# Fitting a nanobody to a barstar-domain surface

How do you cover a greasy patch of protein without stranding the charges beside it? At this site on a barstar (barnase inhibitor) domain-containing protein from Cyanobacteriota, helices and loops mix hydrophobic side chains with acidic ones. Burying the former is generally favorable, while the latter need water or a polar partner.

Target sequence: MKIQFTKHGGKQDWMECIRDNGTSTRCPMPKQGILPHDFVHYVVEDTLKLKRGFYGILSIGVGFPNSAPPWDAGDFQLNDLSEALQAESFVECFQAEMWNGFESSENFWEILQIACSQRSVPTPDHITSDNLQQVRSRLRAYTEQWDALPIGETLTVVFNS

Starting nanobody: QVQLQESGGGLVQAGGSLRLSCTTSGRTFNILIISWFRQAPGEEREFVGAIIVIFGLAYYADSVKGRFTISRDNAKNTFYLQMNSLKTEDTAVYYCAANVRVGTGGYSEDYEYWGQGTQVTVSS

Predicted structure:
């Protein structure tokens, strides 16, 4: 699935997902002073191999209420939201670091456990500190690219489900 | 627990529009999915659509795609079903349902909490 992040001059940027079957869905991304929230989701989910998070759900045909009519995924079922809730918890933790000048939190795992516990999901046991450093490195690189991106221009990435 | 209350049902002409509301109360922070179901007399409950609360992502049954939209209010305690281009076949009692369990599917059997229903009647 292709994901297009388009920079705008107003208080919102835009994200569009283009599925392999040619269907698409799009939503606004409110500016938040750091890399847009849905862009942070991409970096986290792609780097940590979270296949059933925000973009995993979008890739199987679920869409935004205010976009083009949702593509039908046939007998689509959400059998388990654990990984989606874990992905949101990671995104919150990394966004907190980014708002704090990209300072790596010594308490990252403790903060993640609190966020996961509030959502009644376990902290993932297969994610390493090296994986977190990979996410941080990519968030920095994409922040530099995004900040340099002219208004009206688009960054395109690929999410492999 | 979680409590659900539907409102906004009524009589409408075919081709018209109607907006249903599902007001949530209680331990609403646990809600993972809000779904709409409908039931015509003598028939089983039929899935209409769902919203994944954390992401605001929605999906729909084939019979309502492009006509119905699920959304949430800014106070985040009320969910809406906007029904456009209504057909006589859309006549039913409409229910909202909540799923609060991790690892449950989108089937009606997986929903623990149900509203009382609101009647929608579409006349020709």
């Amino acid at each position: 699935m292709k994901i297009q992040f388009t920079k705008h001059g107003g208080k919102q940027d835009w994200m569009e997902c283009i599925r392999d079957n040619g269907t698409s869905t799009r939503c606004p991304m409110p500016k938040q002073g750091i890399l847009p929230h849905d862009f942070v989701h991409y970096v986290v989910e792609d780097t940590l191999k979270l296949k059933r998070g925000f973009y995993g759900i979008l890739s199987i045909g679920v869409g935004f209420p205010n976009s083009a009519p949702p593509w039908d995924a046939g007998d689509f079922q959400l059998n388990d939201l654990s990984e989606a809730l874990q992905a949101e918890s990671f995104v919150e933790c990394f966004q907190a670091e980014m708002w704090n000048g990209f300072e790596s939190s010594e308490n990252f795992w403790e903060i993640l456990q609190i966020a996961c516990s509030q959502r009644s999901v376990p902290t993932p046991d297969h994610i390493t500190s090296d994986n977190l450093q990979q996410v941080r490195s990519r968030l920095r690189a994409y922040t530099e690219q995004w900040d340099a991106l002219p208004i009206g221009e688009t960054l395109t990435v690929v999410f492999n489900s | 627990q979680v409590q659900l209350q539907e409102s906004g049902g009524g009589l409408v002409q075919a081709g018209g529009s109607l907006r249903l509301s599902c007001t949530t109360s209680g331990r609403t922070f646990n809600i993972l999915i809000i779904s709409w179901f409908r039931q015509a007399p003598g028939e089983e409950r039929e899935f209409v659509g769902a919203i994944i609360v954390i992401f605001g992502l929605a999906y729909y049954a084939d019979s309502v795609k492009g006509r119905f939209t699920i959304s949430r209010d800014n106070a985040k305690n009320t969910f809406y079903l906007q029904m456009n281009s209504l057909k006589t076949e859309d006549t039913a009692v409409y229910y909202c349902a909540a799923n609060v369990r991790v690892g449950t599917g989108g089937y009606s059997e997986d929903y623990e909490y149900w509203g009382q229903g609101t009647q929608v009647t579409v006349s020709s």

Nothing here is measured: the structures and the effects on binding are all computational predictions. Numbering runs sequentially along each chain and follows no antibody scheme. Each step mutates the parent sequence, meaning the best design so far, and is judged against it.

## The tip of CDR2

Step 1. What would you expect from F55W in the binder?

Prediction: Weaker binding, likely. Binder Phe55 nestles among target His41, Gly53, Phe54, Ile57 and Ala84. With tryptophan there, the nanobody cannot be placed reliably on the target. The larger ring may not fit this mostly helical recess. The parent sequence stands.

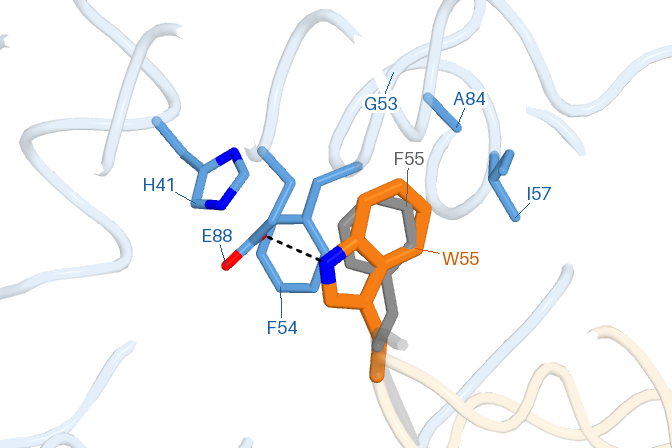
F55W, with the old side chain gray, the new one orange and target residues, including His41, Phe54, Ile57 and Ala84, blue. Each close-up shows one of several predicted models, with close polar atoms joined by dashes; the text goes by what most predictions agree on, which may be fewer bonds.

Step 2. Does I54R outperform the parent sequence?

Prediction: No, it underperforms. Binder Ile54 rests against target Glu88, so you might imagine arginine forming a salt bridge, but no dependable bound arrangement emerges. Perhaps a long, charged side chain is hard to accommodate so near the hydrophobic patch. Ile54 stays.

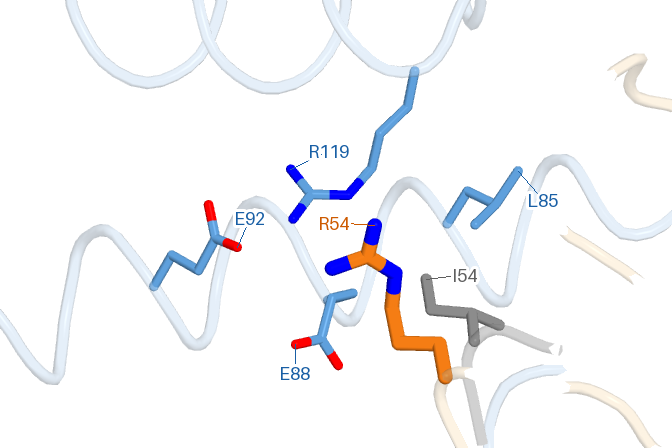
I54R with target Leu85, Glu88, Glu92 and Arg119.

## Along the target's loops

Step 3. Is G106R a gain, a loss or a wash?

Prediction: A gain. Binder Gly106, in CDR3, only grazes target Gln77, whereas arginine lies against target Phe76. Its long chain and flat guanidinium group can cover an aromatic ring, which may account for the benefit. G106R enters the parent sequence.

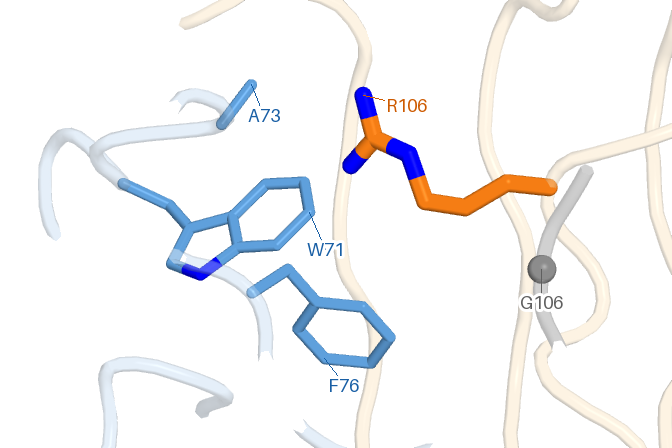
G106R with target Trp71, Ala73 and Phe76.

Step 4. How would you classify T104V: enhancing, neutral or detrimental?

Prediction: Neutral. Swapping a hydroxyl for a methyl preserves this binder residue's contact with target Asn79, and a backbone hydrogen bond to target Leu78 appears. Meanwhile, binder Ile54 loses target Glu88, and binder Asp62 approaches the like charge of target Asp75. These shifts may cancel. The mutation is not adopted at this step.

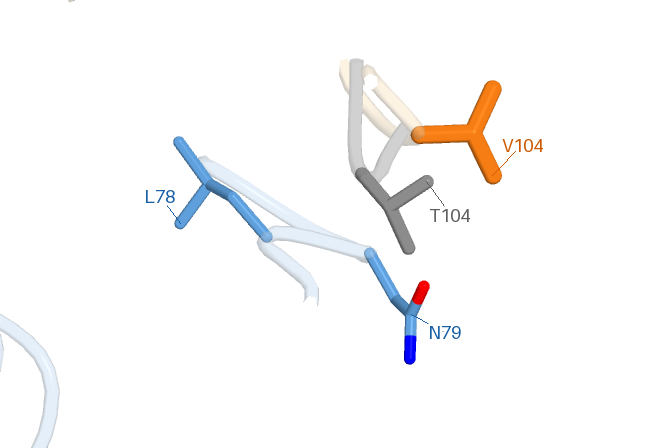
T104V with target Leu78 and Asn79.

Step 5. Suppose G56N is introduced. What happens to binding?

Prediction: Binding increases. Binder Gly56 merely brushes target Gly63, Phe64 and Pro65, while asparagine settles against the proline. A small polar side chain plausibly adds contact while leaving its amide accessible to water. G56N is carried forward, even though binder Asp62 again nears target Asp75.

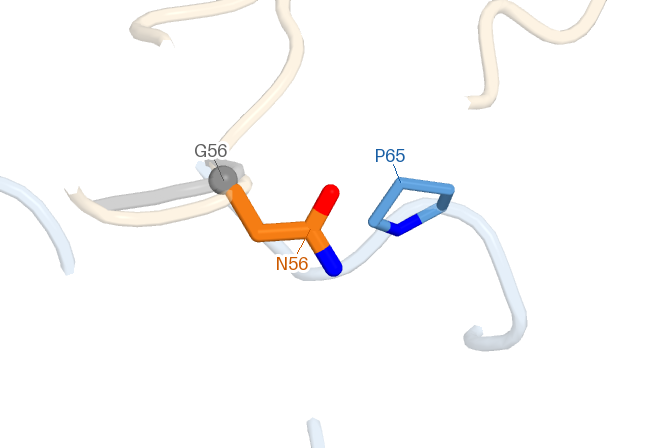
G56N with target Pro65.

## The hydrophobic recess and its rim

Step 6. What would you expect from F55T and V102H together?

Prediction: Much weaker binding, likely. In the parent sequence, binder Phe55 meets target His41, Phe54, Ile57 and Ala84, and binder Val102 skims target Asp80, Ser82, Leu85 and Val121. The double mutant yields no trustworthy complex. Threonine may leave the recess underfilled, but we cannot separate its effect from the histidine's. Both are dropped.

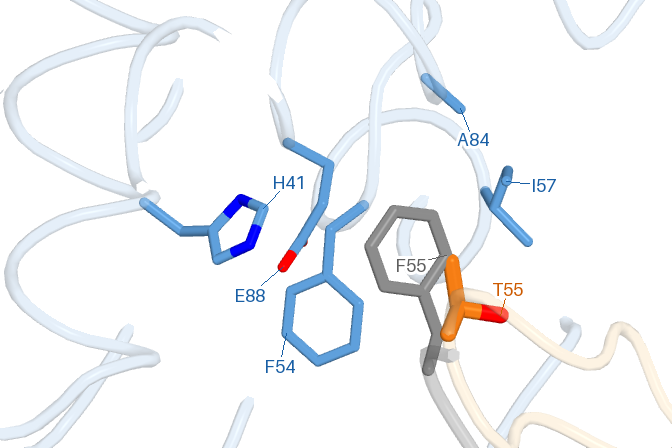
F55T with target His41, Phe54, Ile57 and Ala84.

Step 7. Does I52F bind better than the parent sequence?

Prediction: No, it falls far behind. Binder Ile52 touches target Ile57, Leu78 and Leu81. Phenylalanine keeps the leucines but loses the isoleucine, and binder Phe55 parts from target His41. Both side chains are hydrophobic, so shape is the probable difficulty: a rigid ring may unseat its neighbors. Ile52 remains.

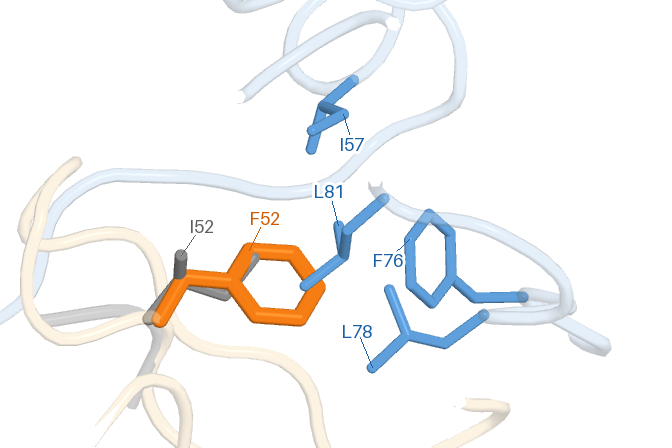
I52F with target Ile57, Phe76, Leu78 and Leu81.

Step 8. A quick check on F55Q: gain, loss or wash?

Prediction: A loss. Binder Gln55 retains target Phe54 but gives up target His41, Ile57 and Ala84. Nearby, binder Leu57 loses target Gly63 as binder Ala58 picks up target Pro65. A flexible amide seems a poor substitute for a broad nonpolar ring here. The parent sequence is unchanged.

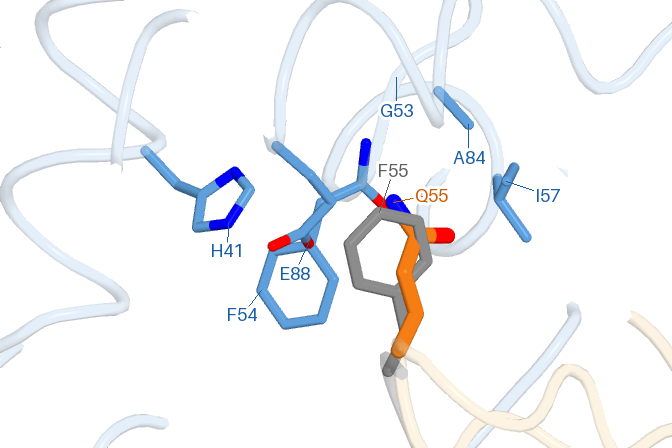
F55Q with target His41, Phe54, Ile57 and Ala84.

Step 9. Is R106Q enhancing, neutral or detrimental?

Prediction: Neutral. In this parent sequence, binder Arg106 makes only glancing contact with target Asp75 and Phe76. Glutamine hydrogen-bonds to the backbone of that phenylalanine. Binder Tyr60 gains target Trp71, binder Val102 gains target Ser82, and binder Lys65 forms a salt bridge with target Asp72, while binder Asp62 leaves target Asp75. These attractive-looking changes do not explain the tie. Arg106 is retained.

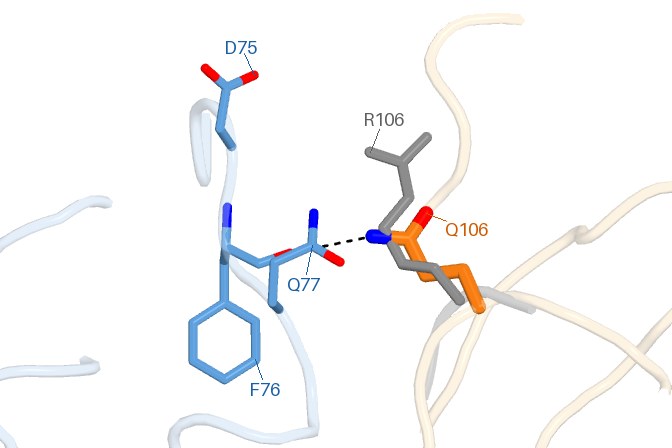
R106Q with target Asp75, Phe76 and Gln77.

Step 10. What happens to binding when F55Y and N56D arrive together?

Prediction: Binding decreases. Binder Tyr55 keeps the phenylalanine's partners, adds target Gly53 and hydrogen-bonds to the backbone of target Ala84. Binder Asp56, however, only skirts target Gly63 and Pro65, losing the asparagine's closer fit against the proline. The cost could come from burying a hydroxyl, from the loosely held new charge, or from both. Neither mutation is kept.

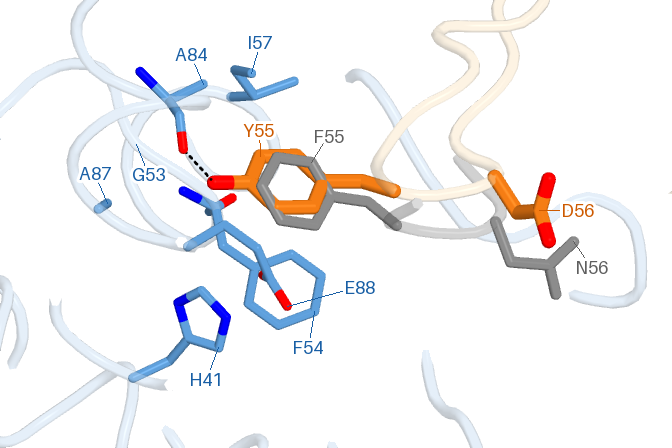
F55Y and N56D with target His41, Gly53, Phe54, Ile57 and Ala84.

## CDR3 and the flanks of CDR2

Step 11. What would you expect from T104V combined with Y107S?

Prediction: Stronger binding, probably. Where binder Thr104 leans on target Asn79, valine forms a backbone hydrogen bond with it and reaches target Leu78 and Leu81, suitable company for a nonpolar side chain. Binder Val102 gains a backbone hydrogen bond to target Leu81, binder Arg106 pairs with the charge of target Asp72, and binder Asp62 moves away from target Asp75.

Binder position 107 has no persistent partner before or after. Serine might let the loop resettle, since T104V alone was neutral, but that was in an earlier parent sequence. Credit belongs to the pair, and both are carried forward.

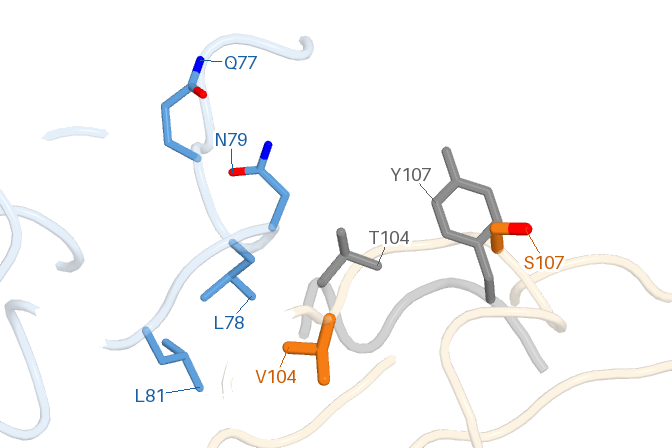
T104V and Y107S with target Gln77, Leu78, Asn79 and Leu81.

Step 12. Does V102T with E112D outperform the parent sequence?

Prediction: No, they perform alike. Binder Thr102 preserves the backbone hydrogen bond to target Leu81 but trades valine's nonpolar contact there for a hydrogen bond to target Asp80. Binder residue 112 has no lasting contact in either form, and binder Arg106 loses its salt bridge to target Asp72. The exchange appears roughly even, and both mutations are left behind.

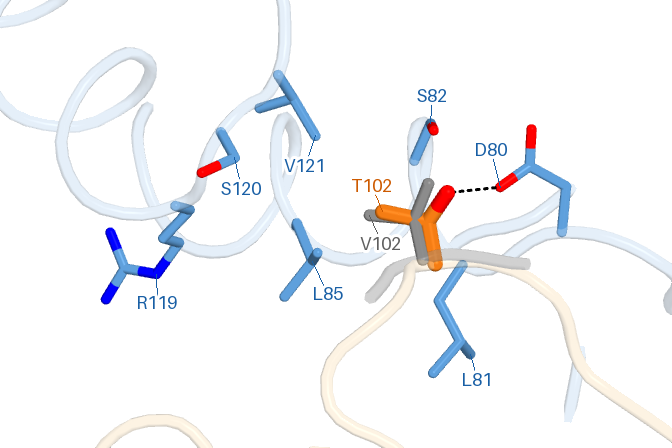
V102T with target Asp80, Leu81, Ser82 and Leu85.

Step 13. And I52F in the current parent sequence: gain, loss or wash?

Prediction: A large loss. This time the ring keeps the isoleucine's partners, target Ile57 and Leu78, and adds target Val62 and Leu81. Binder Ala58 also reaches target Pro65. Yet binder Phe55 again loses target His41, and binder Tyr59 loses target Val62. Extra bulk apparently collects contacts at its neighbors' expense. Ile52 stays.

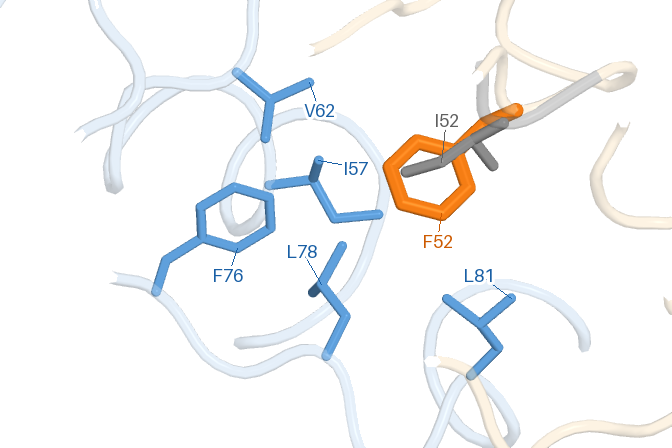
I52F with target Ile57, Val62, Leu78 and Leu81.

Step 14. Would you call G103R enhancing, neutral or detrimental?

Prediction: Enhancing. Binder residue 103 only grazes target Asn79, whether glycine or arginine, so the contacts do not explain the gain. Attraction to the acidic surface or reduced loop flexibility is possible, though both are conjecture. G103R joins the parent sequence.

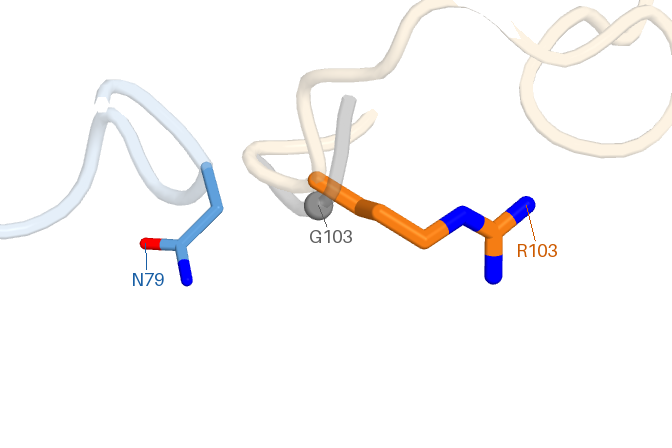
G103R with target Asn79.

Step 15. If Y59D is introduced, what happens to binding?

Prediction: Binding decreases. Binder Tyr59 spans target Val62 and Phe76. Aspartate keeps the phenylalanine and hydrogen-bonds to its backbone, but loses the valine and sits against target Asp75. Binder Ile52 and Val104 gain target Phe76, and binder Ala58 gains target Pro65. Presumably these additions cannot repay exchanging a ring for an acid beside another acid. Tyr59 is retained.

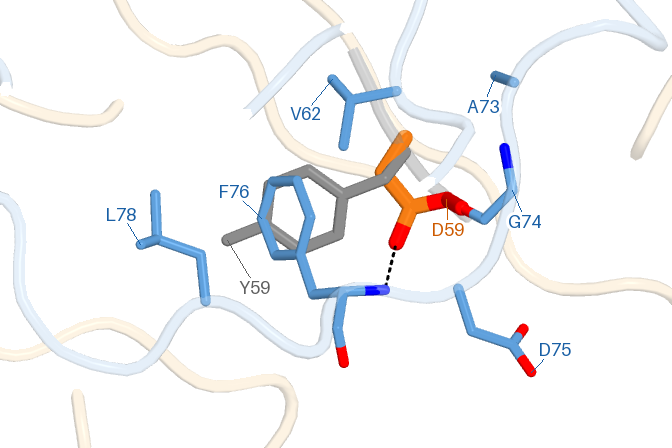
Y59D with target Val62, Asp75 and Phe76.

## The whole interface

The best design comes from step 14 and carries G56N, G103R, T104V, G106R and Y107S. It is predicted to bind far better than the starting nanobody, and its interface is modelled with confidence.

Final sequence: QVQLQESGGGLVQAGGSLRLSCTTSGRTFNILIISWFRQAPGEEREFVGAIIVIFNLAYYADSVKGRFTISRDNAKNTFYLQMNSLKTEDTAVYYCAANVRVRVGRSSEDYEYWGQGTQVTVSS

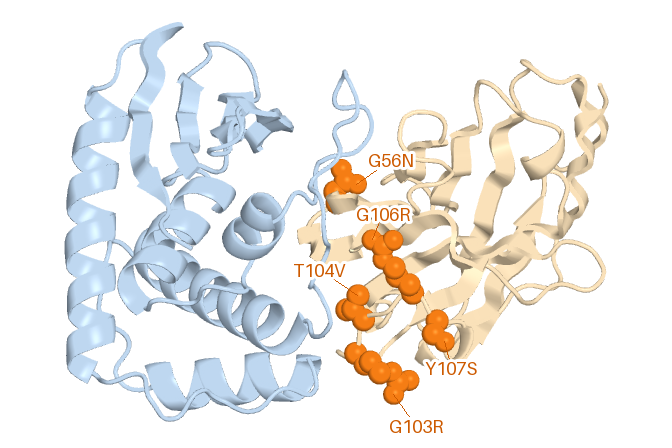
The final complex, with the target pale blue, the binder pale orange and side chains that differ from the start as orange spheres.

So what does this target want? The predictions favor a closely fitted hydrophobic CDR2, with binder Phe55 in the helical recess, a compact Ile52 beside it and a nonpolar Ile54. They also favor binder Asn56 against target Pro65 and an aromatic binder Tyr59 across target Val62 and Phe76. Binder Leu57 makes broad hydrophobic contact too, although no step tests it.

In CDR3, the favored arrangement has small branched residues at binder positions 102 and 104, hydrogen-bonded through the backbone to target Leu81 and Asn79 respectively. Binder Val104 is favored together with Ser107. Arginine is preferred to glycine at binder positions 103 and 106, though neither holds a steady contact in the final model, and glutamine does about as well at 106.

On the binder, the predictions argue against phenylalanine at 52, arginine at 54, tryptophan or glutamine at 55 and aspartate at 59, and against the pairs F55T with V102H and F55Y with N56D. They favor preserving the fit of the hydrophobic center and seeking gains around its edge.